User: The target is an AraC/XylS-type helix-turn-helix domain protein from Paenibacillus xylanivorans, and the binder is a nanobody.

Target: MQYYIRDHYPEPNLSLELVSNSAGLSSSYLGKLFKGSTGQSFSEYLNHTRLEMARELLLTTKDTAAKISETVGMYNITYFSTLFKKKYGASPSAYREQASIRGVEDDLFNGNQKSEGIGDNAD

Starting nanobody: QVQLVESGGGLVQAGGSLRLSCAASGFTYDPYLMAWYRQAPGKEREWVAAIRTFLGTTKYADSVKGRFTISRDNAKNTVYLQMNSLKPEDTAVYYCYVSTIEGYWGQGTQVTVSA

Structure prediction before any mutation:
């Protein structure tokens, strides 16, 4: 189930019920099994996966936070930004800017250069 | 309070191996990058190896590629550097670096490789 989320997390309607139905199993059974093995509910794990991928995209691409939110399956940009800030300590745009300032130490993966004046400033 | 504690350094003969550890604690927010740097006497600090914490993607400096392996403990914020086939030119103070919303440096651990 964890790598099912890894492969399907961008689907905005992904849910425990949808996965349970496709596997021919009860939602209650899969939910308990999932929480027992991962320590998280399905929705918590999905949000974790989406937010982690969003952070990767922020640091490796020049896409706007709005585009990244949609790419990871989170179409409510305000909610996305709230969850992102709660998890990582800054809004998506501020997070990218802080990483850009540290570019010498963090620039090993070459996705998020110092981006002052670049047209992907929608955050 | 953020703390990075390196260990595993020491004196080793050329061709030998060492395994460095960096125990990272006190973070409010999850790191996205963990790395090792080194600084030889009279030289600039240089990057050695890095790992992205979520995808596990790694990168290495050309001078250590094939000899050093960076890894991390998924359950803890601990990063390792396995150093094999050590050479005298690997002699340096090795520093752990961790990036969250801020970048943090460890105190360093000495690695000395004798001929």
């Amino acid at each position: 189930m964890q790598y099912y989320i890894r492969d399907h997390y961008p689907e905005p309607n992904l849910s425990l019920e949808l996965v349970s139905n496709s596997a021919g199993l009860s939602s209650s059974y899969l939910g308990k099994l999932f929480k027992g093995s991962t320590g998280q509910s399905f929705s918590e794990y999905l949000n974790h996966t989406r937010l982690e991928m969003a952070r990767e995209l922020l640091l490796t691409t020049k896409d706007t936070a709005a585009k990244i939110s949609e790419t990871v399956g989170m179409y409510n940009i305000t909610y996305f930004s709230t969850l992102f800030k709660k998890k990582y300590g800054a809004s998506p745009s501020a997070y990218r800017e802080q990483a850009s300032i540290r570019g010498v130490e963090d620039d090993l993966f070459n996705g998020n250069q110092k981006s002052e004046g670049i047209g992907d400033n929608a955050d | 309070q953020v703390q990075l504690v390196e260990s595993g350094g020491g004196l080793v003969q050329a061709g030998g191996s060492l395994r460095l550890s960096c125990a990272a604690s006190g973070f409010t927010y999850d790191p996205y990058l963990m790395a090792w740097y080194r600084q030889a006497p009279g030289k600039e600090r240089e990057w050695v190896a890095a790992i992205r914490t979520f995808l596990g993607t790694t990168k290495y400096a050309d001078s250590v590629k094939g000899r050093f392996t960076i890894s991390r403990d998924n359950a803890k914020n601990t990063v390792y550097l396995q150093m094999n086939s050590l050479k005298p030119e690997d002699t340096a103070v090795y520093y752990c670096y961790v990036s969250t919303i801020e970048g943090y440096w460890g105190q360093g651990t000495q690695v000395t490789v004798s001929a």

What is the site like?

Model: It is mostly helical, spanning target residues from His48 to Leu59 and from Lys85 to Gly111, and mixes charged and hydrophobic side chains. Numbering is sequential along each chain, with no antibody scheme. All structures and changes in binding here are computed, not measured.

User: What does the first trial, Y97F+T100W+E102D in the nanobody's CDR3, do?

Model: It is predicted to bind much more weakly than the start. Tyr97 originally packs against target Glu105, Thr100 makes a backbone hydrogen bond to target Arg102, and Glu102 only grazes that arginine. The variant has no reliable pose, leaving the cause open.

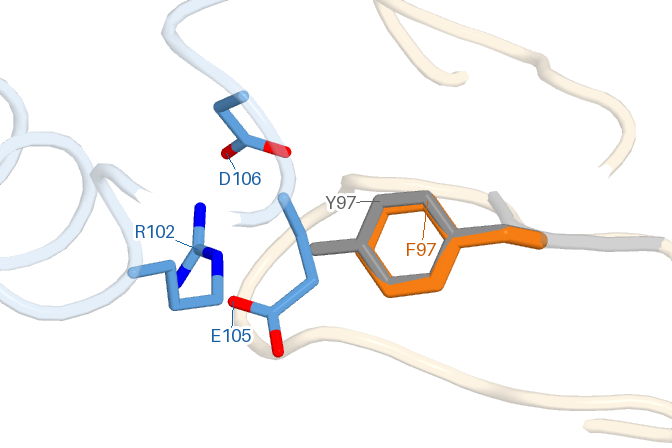
Y97F is overlaid on the earlier pose near target Arg102 and Glu105, with the old side chain gray, the new orange and target residues blue. These views use one predicted model apiece and draw its polar contacts as dashes; the description keeps to bonds found in a majority of the models.

User: What about P31W in CDR1 with F54N in CDR2?

Model: Predicted affinity decreases sharply, and no clear pose emerges. Pro31's backbone hydrogen-bonds to target Arg55, while Phe54 covers target Thr49, Glu52 and Met53. Losing proline's rigidity or phenylalanine's nonpolar face could each be costly.

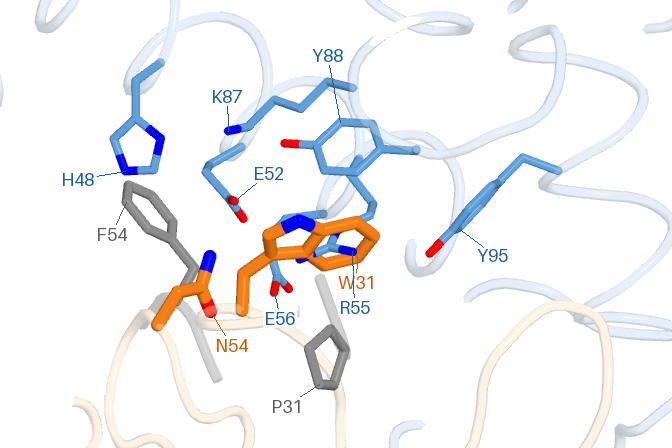
P31W+F54N is overlaid on the earlier pose near target Glu52 and Arg55.

User: And Y29H+F54T+T57W, across the same loops?

Model: This is predicted to impair binding severely, with the placement uncertain. Tyr29 lies against target Tyr88 and Gly89, and Thr57 against target Phe109. The swaps shrink two contacting rings and add bulk beside that phenylalanine, which may spoil the fit.

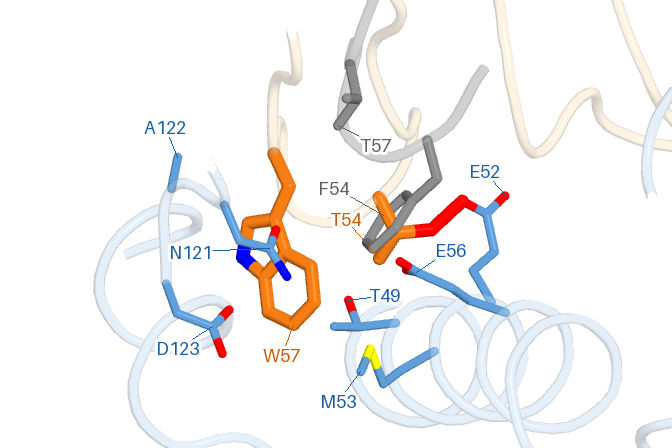
F54T+T57W appears with target Thr49, Glu52 and Met53.

User: How does P31Q+F54Y+T100V fare?

Model: It is predicted to bind far more weakly, without a dependable pose. Tyrosine keeps the ring that meets target Met53 but adds a hydroxyl. The nanobody also changes at two residues whose backbones bond to target arginines, so the hydroxyl cannot be singled out.

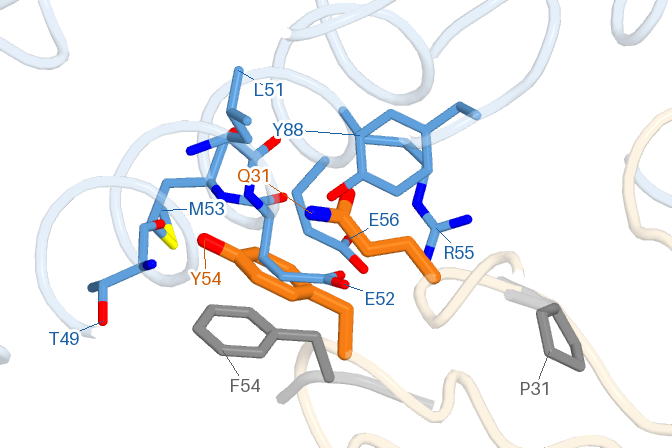
P31Q+F54Y is overlaid on the earlier pose near target Met53 and Arg55.

User: What happens with T53V+F54L+K59R, all in CDR2?

Model: Predicted affinity decreases steeply, and the pose is unresolved. Thr53 hardly reaches target Arg55, but Lys59 packs against target Leu108 and Phe109 and hydrogen-bonds to the former's backbone. Keeping the charge at nanobody position 59 and hydrophobicity at 54 is not enough here, perhaps because shape matters too.

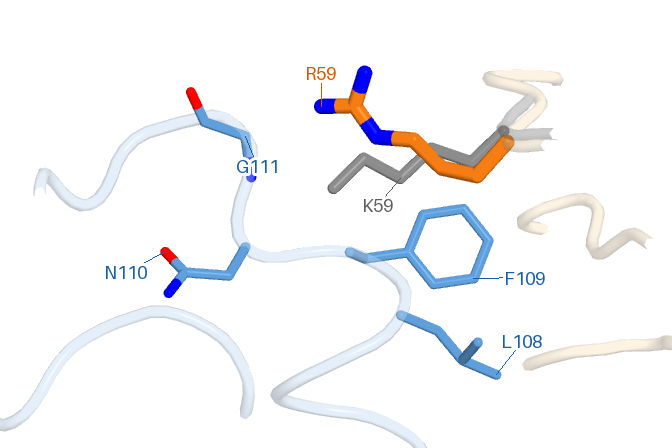
K59R is shown beside target Leu108 and Phe109.

User: And L55H+K59Q+T100V?

Model: The combination is predicted to impair binding greatly. Leu55 rests on target Met53 and Glu56, where histidine would be more polar, and glutamine removes Lys59's charge. With no trustworthy pose, these remain possible explanations only.

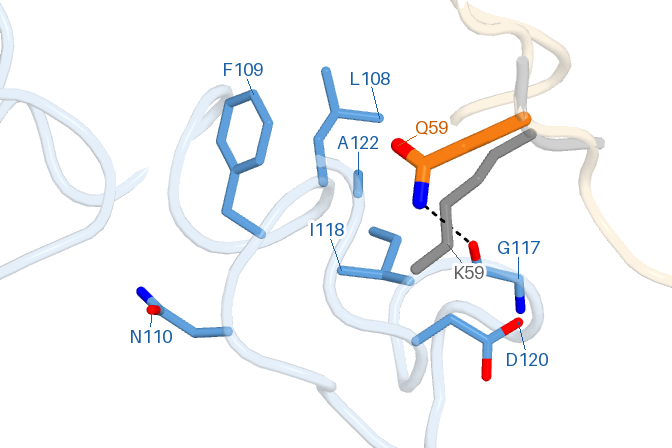
K59Q is shown with target Leu108, Phe109 and Asn110.

User: What does L33F+T53S+T57L do?

Model: It is predicted to bind much more weakly and finds no convincing placement. Nanobody Leu33 and Thr57 both touch target Phe109, so enlarging both may crowd it.

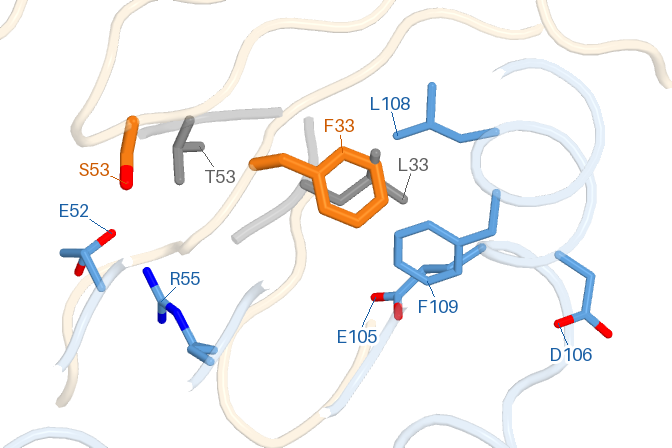
L33F+T53S appears near target Arg55 and Phe109.

User: How about L33A+T53L+E102F, one swap in each CDR?

Model: Predicted affinity increases, making this the best design so far. Ala33 still touches target Phe109, Leu53 has no steady contact, and Phe102, like the glutamate before it, only brushes target Arg102.

The pose shifts, however. Nanobody Asp30 gains packing against target Lys87 and Tyr88, plus a backbone-to-backbone hydrogen bond with that lysine. Tyr32 loses target Tyr95 and Arg102, now hydrogen-bonding to target Glu56 and Glu105, and Lys59's bond moves to the backbone of target Phe109. The smaller alanine may allow this reseating, but no swap is tested alone.

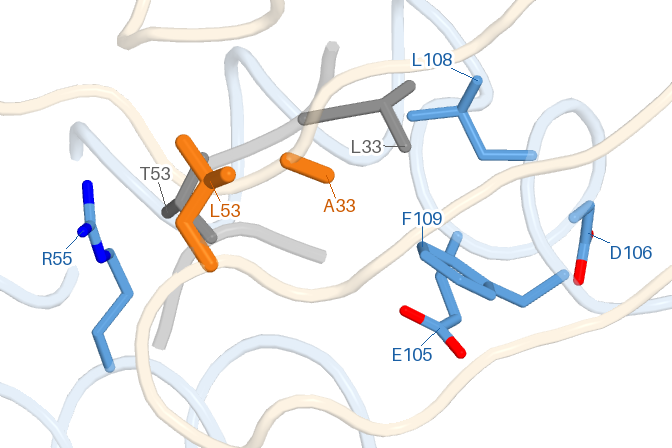
L33A+T53L is shown near target Arg55 and Phe109.

User: With those three carried forward, what does P31L+Y32N+G103S do?

Model: It is predicted to bind far more weakly than the best design so far, with no settled pose. Besides its hydrogen bonds, Tyr32 packs against target Arg55, Glu56, Leu59 and Val104, a span asparagine probably cannot cover. Pro31's rigidity also goes, while Gly103 has little contact to lose.

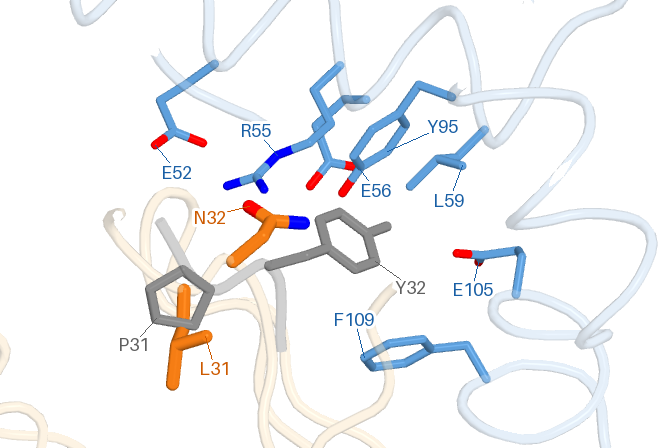
P31L+Y32N is overlaid on the earlier pose near target Arg55, Glu56 and Leu59.

User: And Y29S+F54W?

Model: A large decrease in predicted affinity follows, and the pose is uncertain. Serine removes the ring lying along target Lys87, Tyr88 and Gly89, while tryptophan may not fit Phe54's patch around target Met53.

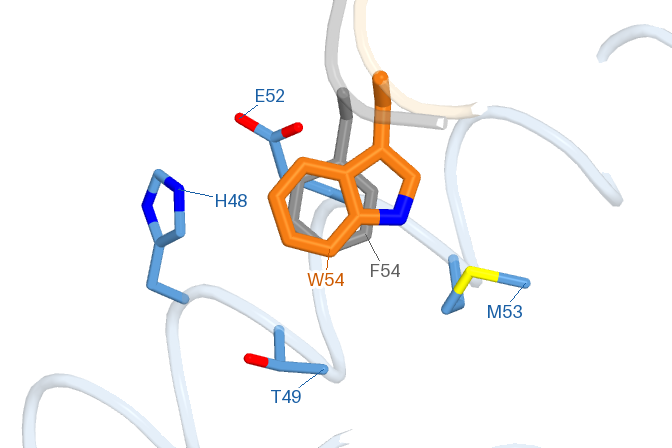
F54W appears with target Thr49, Glu52 and Met53.

User: What comes of A33R+T57R+F102T?

Model: This is predicted to impair binding greatly. Arg33 trades alanine's contact with target Phe109 for a salt bridge to target Asp106. Arg57 makes no lasting contact, and Thr102 stays peripheral. In the shifted pose, framework Tyr37 reaches target Phe109, but Tyr32 loses target Glu56 and Val104. The new charge pair apparently cannot repay the disrupted packing.

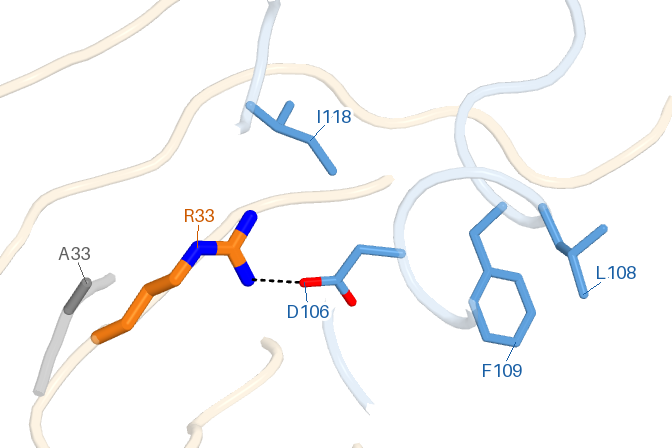
A33R is shown with target Asp106 and Phe109.

User: How does L53S+F102G compare?

Model: It is predicted to bind more weakly. Neither position has much target contact before or after, so local contacts do not explain this. The pose moves: nanobody Arg52 gains hydrogen bonds to the backbone of target Leu108 and Phe109, but Asp30 loses its backbone bond with target Lys87 and its packing there and on Tyr88. The swaps may act through loop shape.

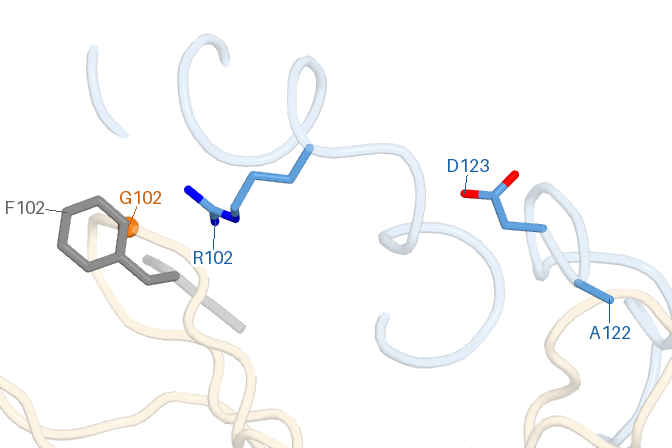
F102G appears near target Arg102.

User: What about Y29R+K59W?

Model: Predicted affinity decreases greatly, with no reliable pose. Arginine would put a positive charge beside target Lys87, and tryptophan cannot reproduce the lysine amine's bonding to the backbone of target Phe109. Either could contribute.

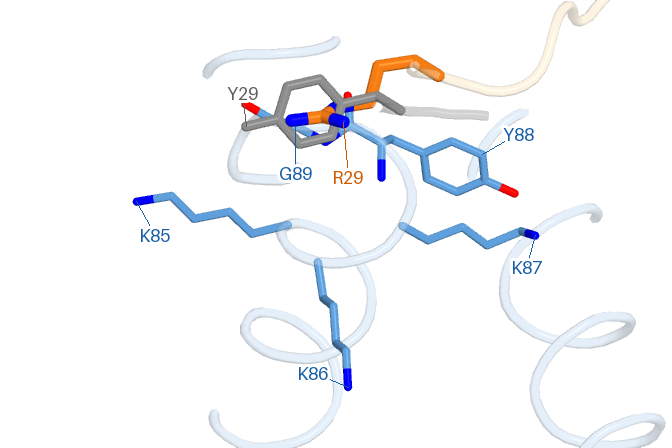
Y29R is shown beside target Lys87, Tyr88 and Gly89.

User: And Y32L+L55W+T57M?

Model: These swaps are predicted to impair binding. Leu32 keeps only target Arg55, losing tyrosine's wider packing and both hydrogen bonds. Trp55 leaves target Glu56 for Arg6, Glu52 and Met53, and Met57 has no steady partner. Nanobody Trp47 and Ala50 also lose target Leu108 and Phe109, respectively, and new contacts with target Asp107 and Val104 seem not to compensate.

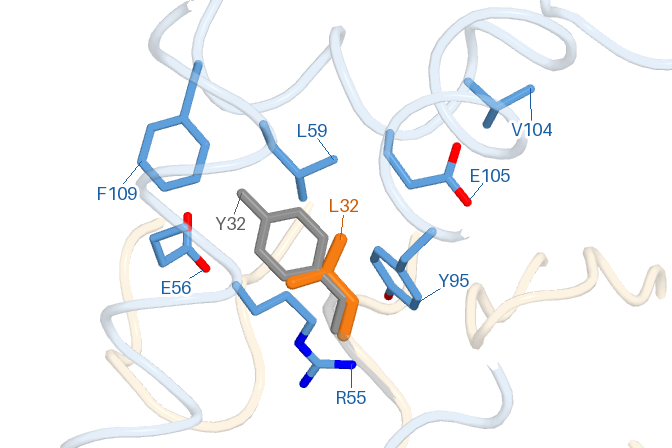
Y32L appears with target Arg55, Glu56 and Glu105.

User: What does Y32R+R52A do?

Model: It is predicted to bind much more weakly, and its placement is unclear. Nanobody Arg52 forms salt bridges with target Glu56 and Glu105 and packs against target Phe109. Alanine cannot supply those bridges, and an arginine replacing Tyr32 apparently does not make up for them.

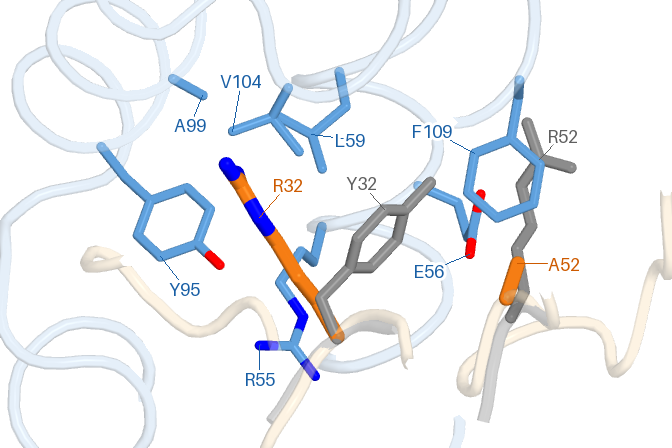
Y32R+R52A is overlaid on the earlier pose near target Glu56 and Phe109.

User: How about P31Y+I101T?

Model: Predicted affinity decreases sharply, leaving no credible pose. In CDR3, Ile101 packs against target Tyr95 and Gln98, where threonine offers less nonpolar surface. Replacing Pro31 may also loosen the backbone that bonds to target Arg55.

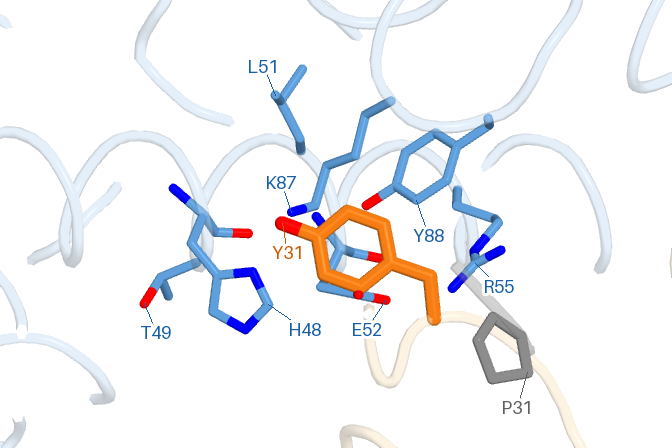
P31Y is overlaid on the earlier pose near target Arg55 and Tyr88.

User: And S99D+G103T in CDR3?

Model: The pair is predicted to improve binding and becomes the best design so far. Ser99 only skims target Val104 and Leu108, whereas Asp99 packs against the valine and forms a salt bridge with target Arg102. Thr103 packs against that same arginine, which glycine scarcely reaches. As the pose shifts, nanobody Trp47 and Tyr97 lose hydrogen bonds to target Leu108 and Arg102, respectively. Complementing the arginine in both charge and shape plausibly outweighs that, though the two swaps' shares are unknown.

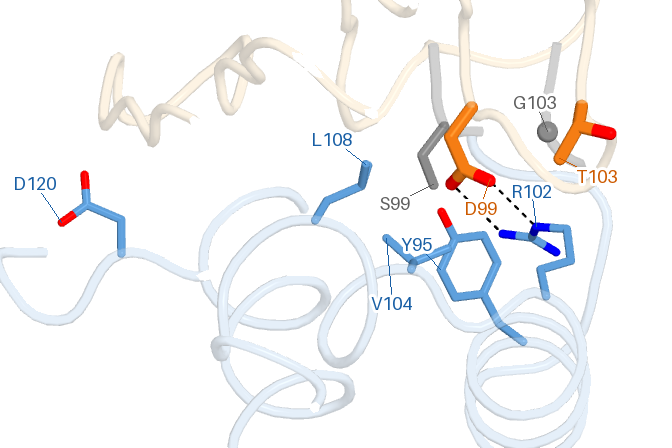
S99D+G103T is shown with target Arg102 and Val104.

User: Which design is best overall?

Model: The one carrying L33A+T53L+S99D+E102F+G103T. It is predicted to bind far more tightly than the start, with moderate confidence in the modelled interface.

Final nanobody: QVQLVESGGGLVQAGGSLRLSCAASGFTYDPYAMAWYRQAPGKEREWVAAIRLFLGTTKYADSVKGRFTISRDNAKNTVYLQMNSLKPEDTAVYYCYVDTIFTYWGQGTQVTVSA

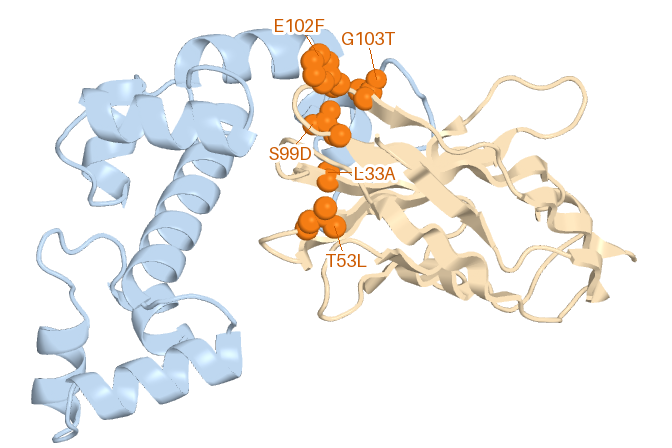
The final complex shows the target in pale blue, the nanobody in pale orange and the changed side chains as orange spheres.

User: What does this target want from a binder?

Model: The predictions favor an acidic residue at nanobody position 99 and threonine at 103 around target Arg102, with Ile101 against target Tyr95 and Gln98. Target Glu56 and Glu105 suit Arg52's positive charge and Tyr32's hydrogen bonding. Target Leu108 and Phe109 sit among small Ala33 and Ala50, aromatic framework Tyr37 and Trp47, and Lys59.

They also favor keeping Phe54's ring on target Met53, Tyr29 and Asp30 along target Lys87 and Tyr88, and rigid Pro31 by target Arg55. Leu53 and Phe102 of the nanobody seem worth retaining despite minimal contact.

The changes to avoid are added bulk around target Phe109, loss of the rings at nanobody positions 29, 32 and 54, and new salt bridges that displace existing packing. Every trial combines swaps, so each of these preferences is an inference.